Q: The target is 8-oxo-dGTP diphosphatase from Algoriphagus.

Target sequence: MKTISVSCAIIIHLNKVLVAKRSSTMSQPGMWEFPGGKLEQGESPEESLIREIKEELGMEVSVYSQLTVSKYAYSEEKIIELIPFICGWKSGDIRVLEHERVDWLEIEELRLLNWAPADIPVYNELLENWQAFRSRNTNRAKN

Starting minibinder sequence: NLRQVARQIESQIAVYAHLQQALIRAQQRLQQLQQQGDRSERNQREIRETQEEIRILQDNLRQVVRQLQELFELYAEIYEEERRRGHHHQ

A model of the two together, with the target as the first chain:
Amino acid sequence: MKTISVSCAIIIHLNKVLVAKRSSTMSQPGMWEFPGGKLEQGESPEESLIREIKEELGMEVSVYSQLTVSKYAYSEEKIIELIPFICGWKSGDIRVLEHERVDWLEIEELRLLNWAPADIPVYNELLENWQAFRSRNTNRAKN
Amino acid sequence: NLRQVARQIESQIAVYAHLQQALIRAQQRLQQLQQQGDRSERNQREIRETQEEIRILQDNLRQVVRQLQELFELYAEIYEEERRRGHHHQ
Repeated sequence: MKTISVSCAIIIHLNKVLVAKRSSTMSQPGMWEFPGGKLEQGESPEESLIREIKEELGMEVSVYSQLTVSKYAYSEEKIIELIPFICGWKSGDIRVLEHERVDWLEIEELRLLNWAPADIPVYNELLENWQAFRSRNTNRAKN
Repeated sequence: NLRQVARQIESQIAVYAHLQQALIRAQQRLQQLQQQGDRSERNQREIRETQEEIRILQDNLRQVVRQLQELFELYAEIYEEERRRGHHHQ
């Protein structure tokens, strides 16, 4: 049994959340997720997240709150440990370099997505705490 | 639309079925390890790892069931709305 640590970003901008649809070449193709990637040796989860979001989407993000770690038994030999963070969009033009597509959705629209299983507990925690996370992110944005 | 939600339901049912089979296999593996009576550190570690896998699978199944319940409710909501629109146009 092997545990793989993965960070993911819940990027909130103008009261919308960035979500990404997995490409046909990825595992669980066509399912939706919060974008992110595997931790590399020597990286903190936050460092991995910033690197992955820039590589996958061309975005610079600020990392804020960590949510509850989600564990998913992907196969008999692999458990995914998903480490989620609330993020703000700092700079950069969005380029969709690895996912099939991305969308900015309102919180109410997230229930319409076919979520990757590991992301479901993350989405539920976001929904349950939306006002707090939205307010915190707004307070940190420069006006 | 109803078709989009139906595809999501089908996808999550497949996830549920996969997880259920994985849980059954893990439970059978645990039973076999415990029946061997081998007290080696390797065997005891394998028992602990299998127990942890079972706990994770049970939690994964609970999360998928919750998601399916929400999708069924969404489906019913959209279905009823579409029936009322069709009824008003008759």

A: All structures and outcomes described here are computed predictions, unverified by measurement.

Q: Is the binder improved by changing its asparagine 60 to glutamine?

A: It appears not; predicted binding worsens sharply. Asn60 hydrogen-bonds to the backbone of target Lys71 and Ala73 and rests against Tyr72 between them. Glutamine yields no reliable placement of the binder, perhaps because its amide reaches too far. The starting design remains the reference, the best so far, on which each candidate is built.

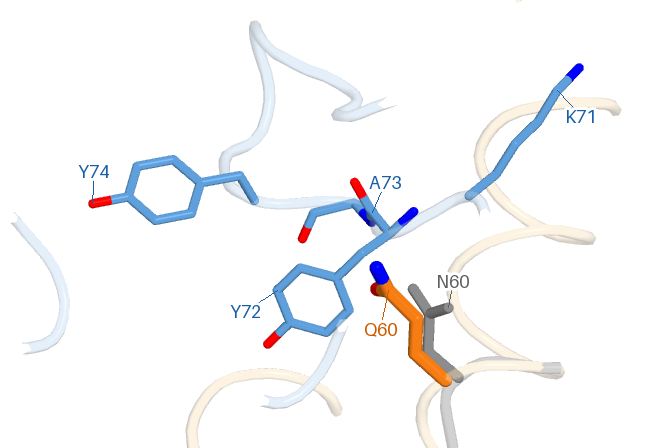
Asparagine 60 (gray) to glutamine (orange), overlaid on the reference pose, with target Lys71, Tyr72 and Ala73 in blue. These views use one predicted model apiece and draw its polar contacts as dashes; only those that persist from model to model count as bonds in the text.

Q: What's the verdict on glutamine 67 to arginine?

A: Favorable: stronger predicted binding. Arginine keeps glutamine's contact with target Ile120 and adds hydrogen bonds to the backbone of target Arg111 and Leu113, probably thanks to its longer reach and multiple donors. Binder Glu70 also engages target Tyr123. This becomes the reference.

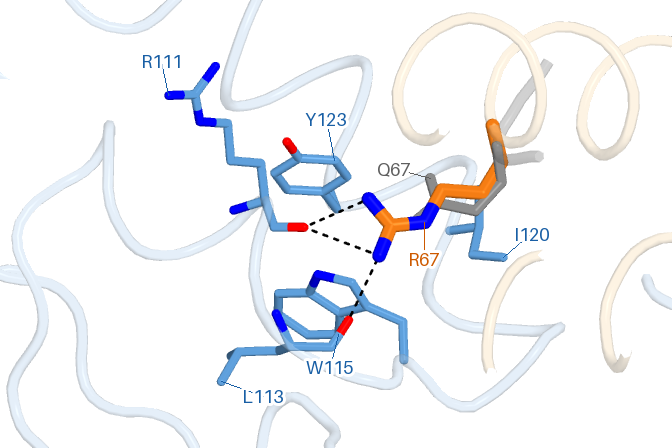
Glutamine 67 to arginine, with target Arg111, Leu113 and Ile120.

Q: Does asparagine 60 to aspartate weaken binding?

A: Yes, greatly, in the prediction, and no dependable bound arrangement emerges. Aspartate matches asparagine in size but is charged and lacks its hydrogen-bond donor, which the target's strand likely needs.

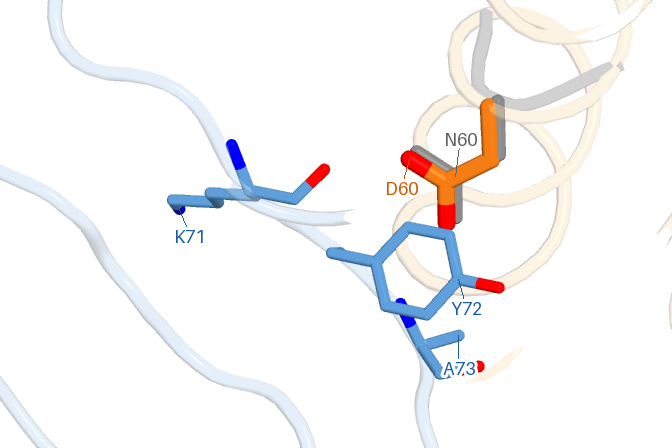
Asparagine 60 to aspartate, overlaid on the reference pose, with target Lys71, Tyr72 and Ala73.

Q: Does isoleucine 56 to valine weaken or strengthen the grip?

A: Neither; the modelled grip is essentially unchanged. Valine loses target Ile79 but still meets target Lys71 and Tyr72, which seems sufficient. The reference keeps isoleucine.

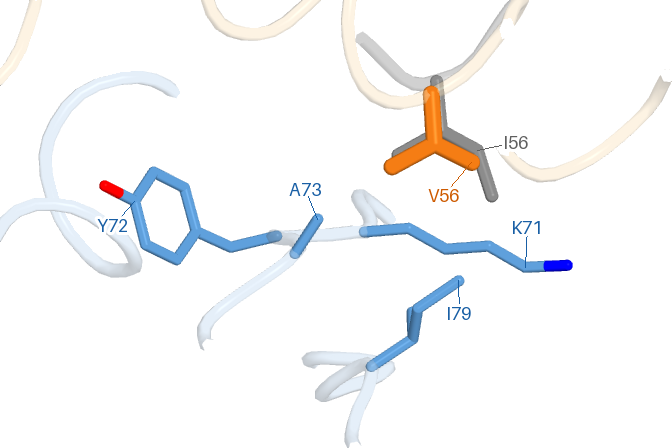
Isoleucine 56 to valine, with target Lys71, Tyr72 and Ile79.

Q: Is the binder improved by valine 15 to leucine plus isoleucine 56 to methionine?

A: It appears not; computed binding is much weaker. Leu15 settles against target Tyr72, which valine only grazes, while Met56 trades that tyrosine for target Ala73. Packing around the ring may be disturbed, but neither substitution is isolated here.

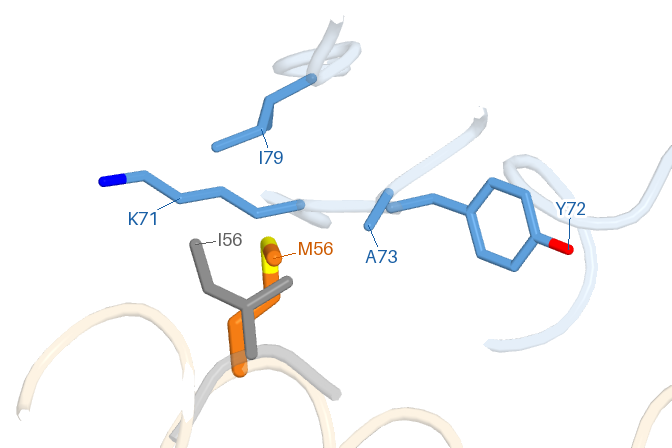
Isoleucine 56 to methionine, with target Lys71, Tyr72, Ala73 and Ile79.

Q: What's the verdict on asparagine 60 to tryptophan?

A: Unfavorable: far weaker predicted binding. Tryptophan reaches target Pro117, Ala118 and Pro121 but loses the hydrogen bond to target Ala73, and binder Glu53, Ile56 and Leu57 lose contacts. Bulk seems a poor replacement for backbone pairing.

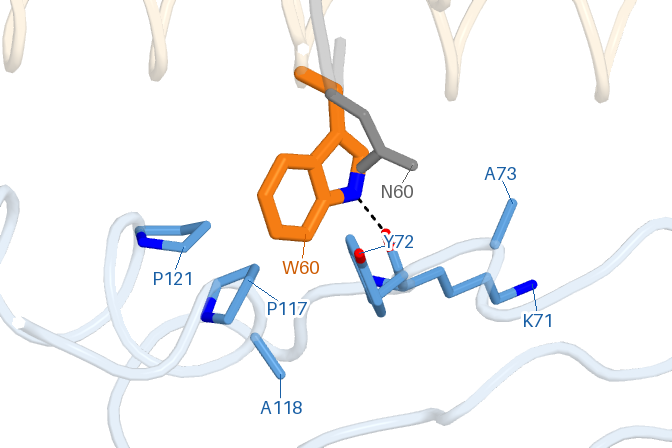
Asparagine 60 to tryptophan, with target Lys71, Ala73, Pro117 and Pro121.

Q: Does leucine 19 to tryptophan make a weaker binder?

A: Yes, it is predicted to. Leucine lies against target Tyr72; tryptophan adds a hydrogen bond to it and touches target Ala73 and Tyr74. These contacts don't explain the decline.

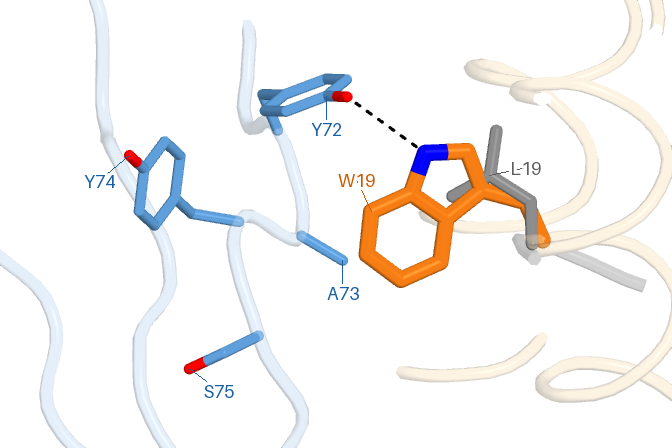
Leucine 19 to tryptophan, with target Tyr72, Ala73 and Tyr74.

Q: Do valine 15 to leucine and glutamate 77 to arginine together loosen or tighten the grip?

A: Neither; the expected grip is about the same. Leu15 gains contact with target Pro117, while Arg77 replaces a salt bridge to target Arg111 with a nearby like charge. The effects may cancel, or both may be small. The reference stands.

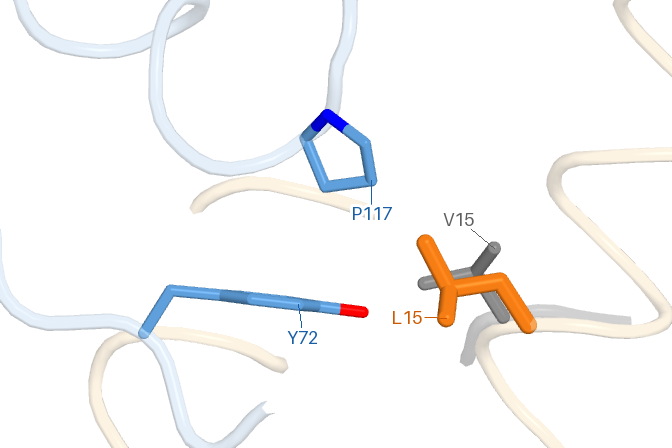
Valine 15 to leucine, with target Tyr72 and Pro117.

Q: Is the binder improved by glutamine 8 to asparagine?

A: It appears so; predicted binding strengthens. Both amides hydrogen-bond to the backbone of target Leu112 and touch target Asn114. The shorter one may draw the first helix closer, since binder Ser11 and Gln12 now hydrogen-bond to that Asn114, and Gln12 also to the backbone of target Trp115. This candidate becomes the reference.

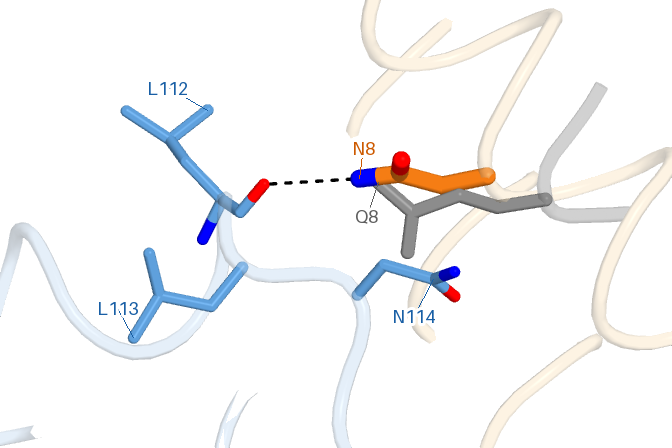
Glutamine 8 to asparagine, with target Leu112 and Asn114.

Q: What's the verdict on asparagine 8 to phenylalanine?

A: Unfavorable: weaker modelled binding. The ring lies against target Leu113 and Asn114, but the hydrogen bonds from binder positions 8, 11 and 12 disappear, suggesting this patch prefers polar partners.

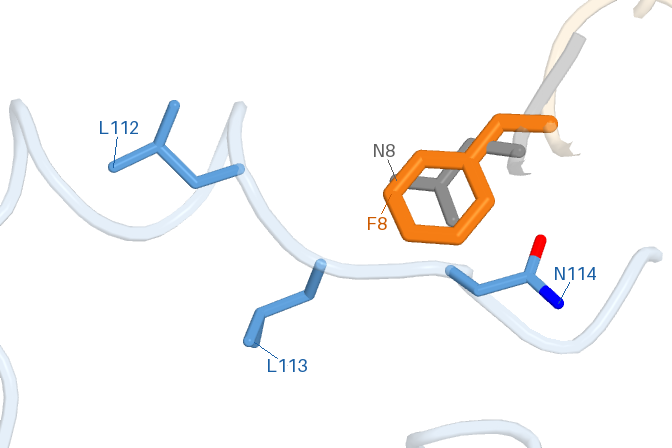
Asparagine 8 to phenylalanine, with target Leu112, Leu113 and Asn114.

Q: Does glutamate 52 to aspartate with isoleucine 78 to leucine weaken binding?

A: No, predicted binding is essentially unchanged. The original residues only brush target Lys71 and Leu112, respectively, and their replacements make no lasting contact, so little seems at stake. Neither is kept.

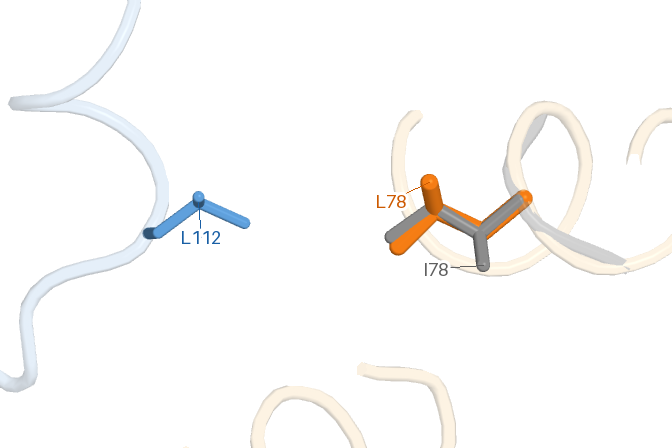
Isoleucine 78 to leucine, with target Leu112.

Q: Do serine 11 to aspartate and leucine 19 to glutamate weaken or strengthen the grip?

A: Together they weaken the computed grip. Asp11 still hydrogen-bonds to target Asn114, though binder Gln12 no longer does, and Glu19 adds a hydrogen bond to target Tyr72. Partly burying new charges may be costly, but the blame can't be divided.

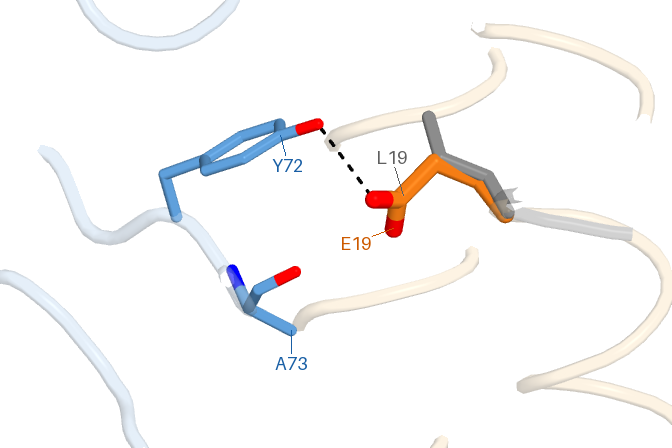
Leucine 19 to glutamate, with target Tyr72 and Ala73.

Q: Is the binder improved by arginine 67 to valine?

A: It appears not; predicted binding worsens. Valine touches target Ile120 and Tyr123 but cannot hydrogen-bond to the backbone of target Arg111 and Leu113, supporting the idea that those bonds give arginine its advantage.

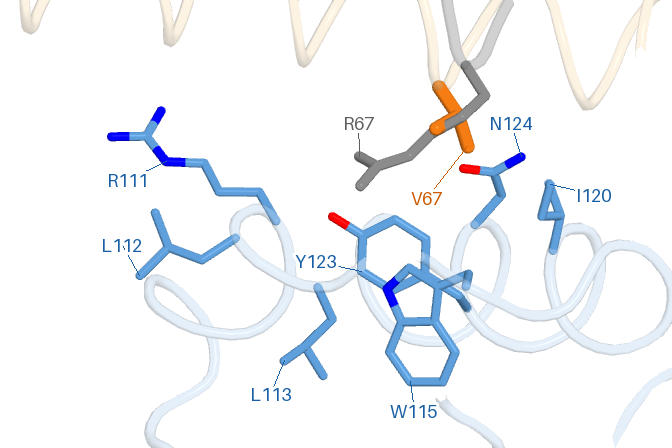
Arginine 67 to valine, with target Arg111, Leu113, Ile120 and Tyr123.

Q: What's the verdict on glutamate 52 to aspartate alone?

A: Indifferent: no real change in expected binding. The shorter acid gives up only a glancing contact with target Lys71. The reference keeps glutamate.

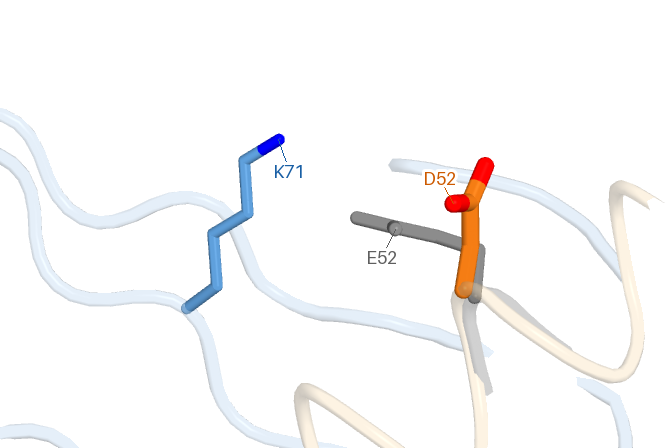
Glutamate 52 to aspartate, with target Lys71.

Q: Does glutamate 70 to phenylalanine with leucine 71 to alanine make a weaker binder?

A: Yes, a far weaker one by prediction. Phe70 meets target Arg111 instead of hydrogen-bonding to target Tyr123. Binder position 71 loses its faint contact with that arginine, and binder Leu74 and Glu77 also disengage from it. Either substitution could be responsible.

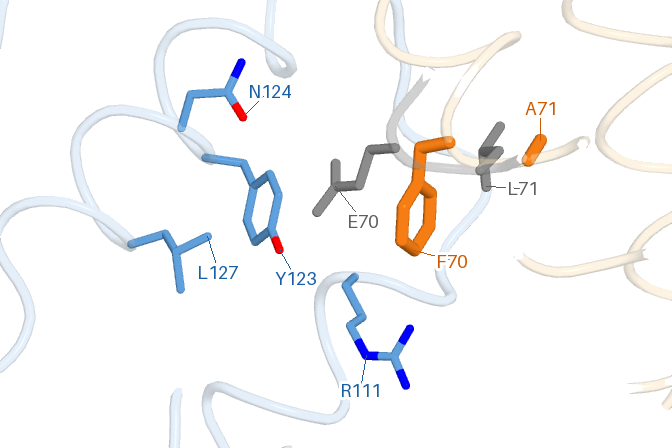
Glutamate 70 to phenylalanine and leucine 71 to alanine, with target Arg111 and Tyr123.

Q: Do asparagine 60 to aspartate and leucine 74 to isoleucine loosen or tighten the grip?

A: They loosen the modelled grip greatly. Asp60 keeps the backbone bond to target Ala73 but loses that to target Lys71, while Ile74 loses target Leu112. Aspartate's earlier showing alone makes it the likelier cause.

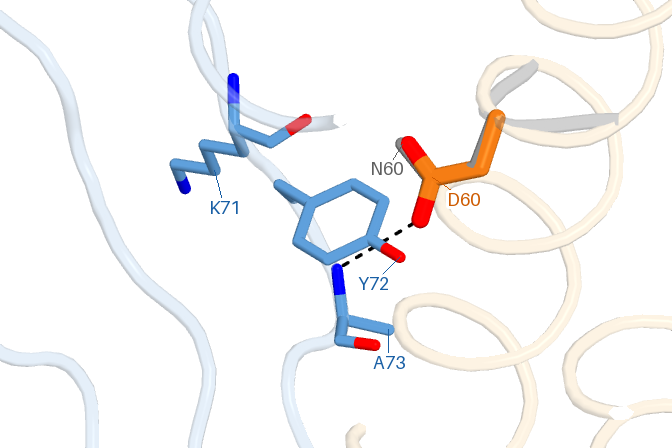
Asparagine 60 to aspartate, with target Lys71, Tyr72 and Ala73.

Q: Is the binder improved by alanine 22 to leucine plus glutamate 53 to leucine?

A: It appears so; predicted binding strengthens. Leu22 reaches target Ser75, where alanine has no stable contact. Leu53 keeps target Met1 and adds target Glu76, and binder His18 gains a hydrogen bond to the backbone of target Tyr74. Fuller packing and less negative charge near the target's Glu76 may both help. The pair enters the reference together.

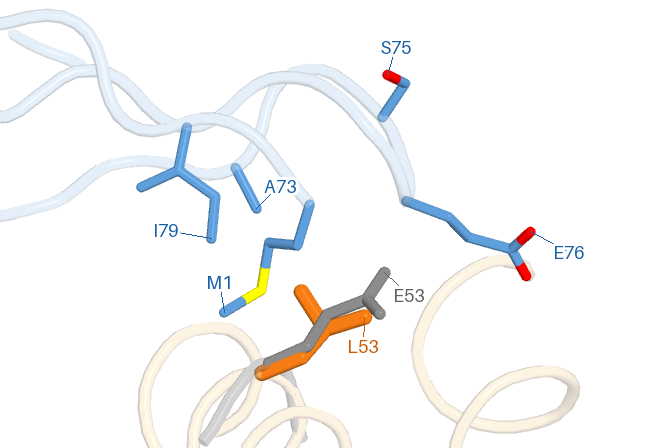
Glutamate 53 to leucine, with target Met1, Ser75 and Glu76.

Q: Which candidate ranks best overall?

A: This one, carrying Asn8, Leu22, Leu53 and Arg67, with predicted binding far stronger than the starting design's.

Its sequence: NLRQVARNIESQIAVYAHLQQLLIRAQQRLQQLQQQGDRSERNQREIRETQELIRILQDNLRQVVRRLQELFELYAEIYEEERRRGHHHQ

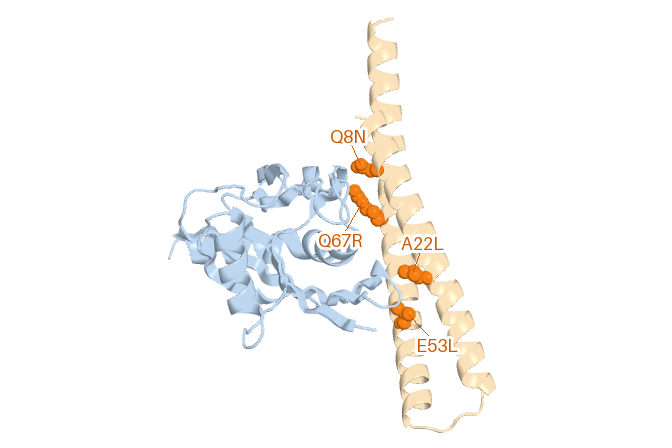
The whole final complex, with the target pale blue, the binder pale orange and side chains differing from the start as orange spheres.

Q: What does this target want from a binder?

A: The predictions favor side chains that hydrogen-bond to its exposed backbone: above all asparagine at binder position 60, facing target Lys71 and Ala73, then arginine at 67 and asparagine at 8, along the target's Arg111 to Asn114 stretch. Around these they favor medium-sized aliphatic residues: leucine at 19 and isoleucine or valine at 56 against target Tyr72, and leucines at 22 and 53 as a pair. Binder Glu70 and Leu71 are best retained, though that evidence is also joint, while 52 and 78 tolerate conservative substitutions.

They disfavor lengthening, enlarging or charging position 60, hydrophobic replacements at 8 and 67, tryptophan at 19, and acids at 11 and 19 together. Extra contacts alone are no assurance of stronger predicted binding.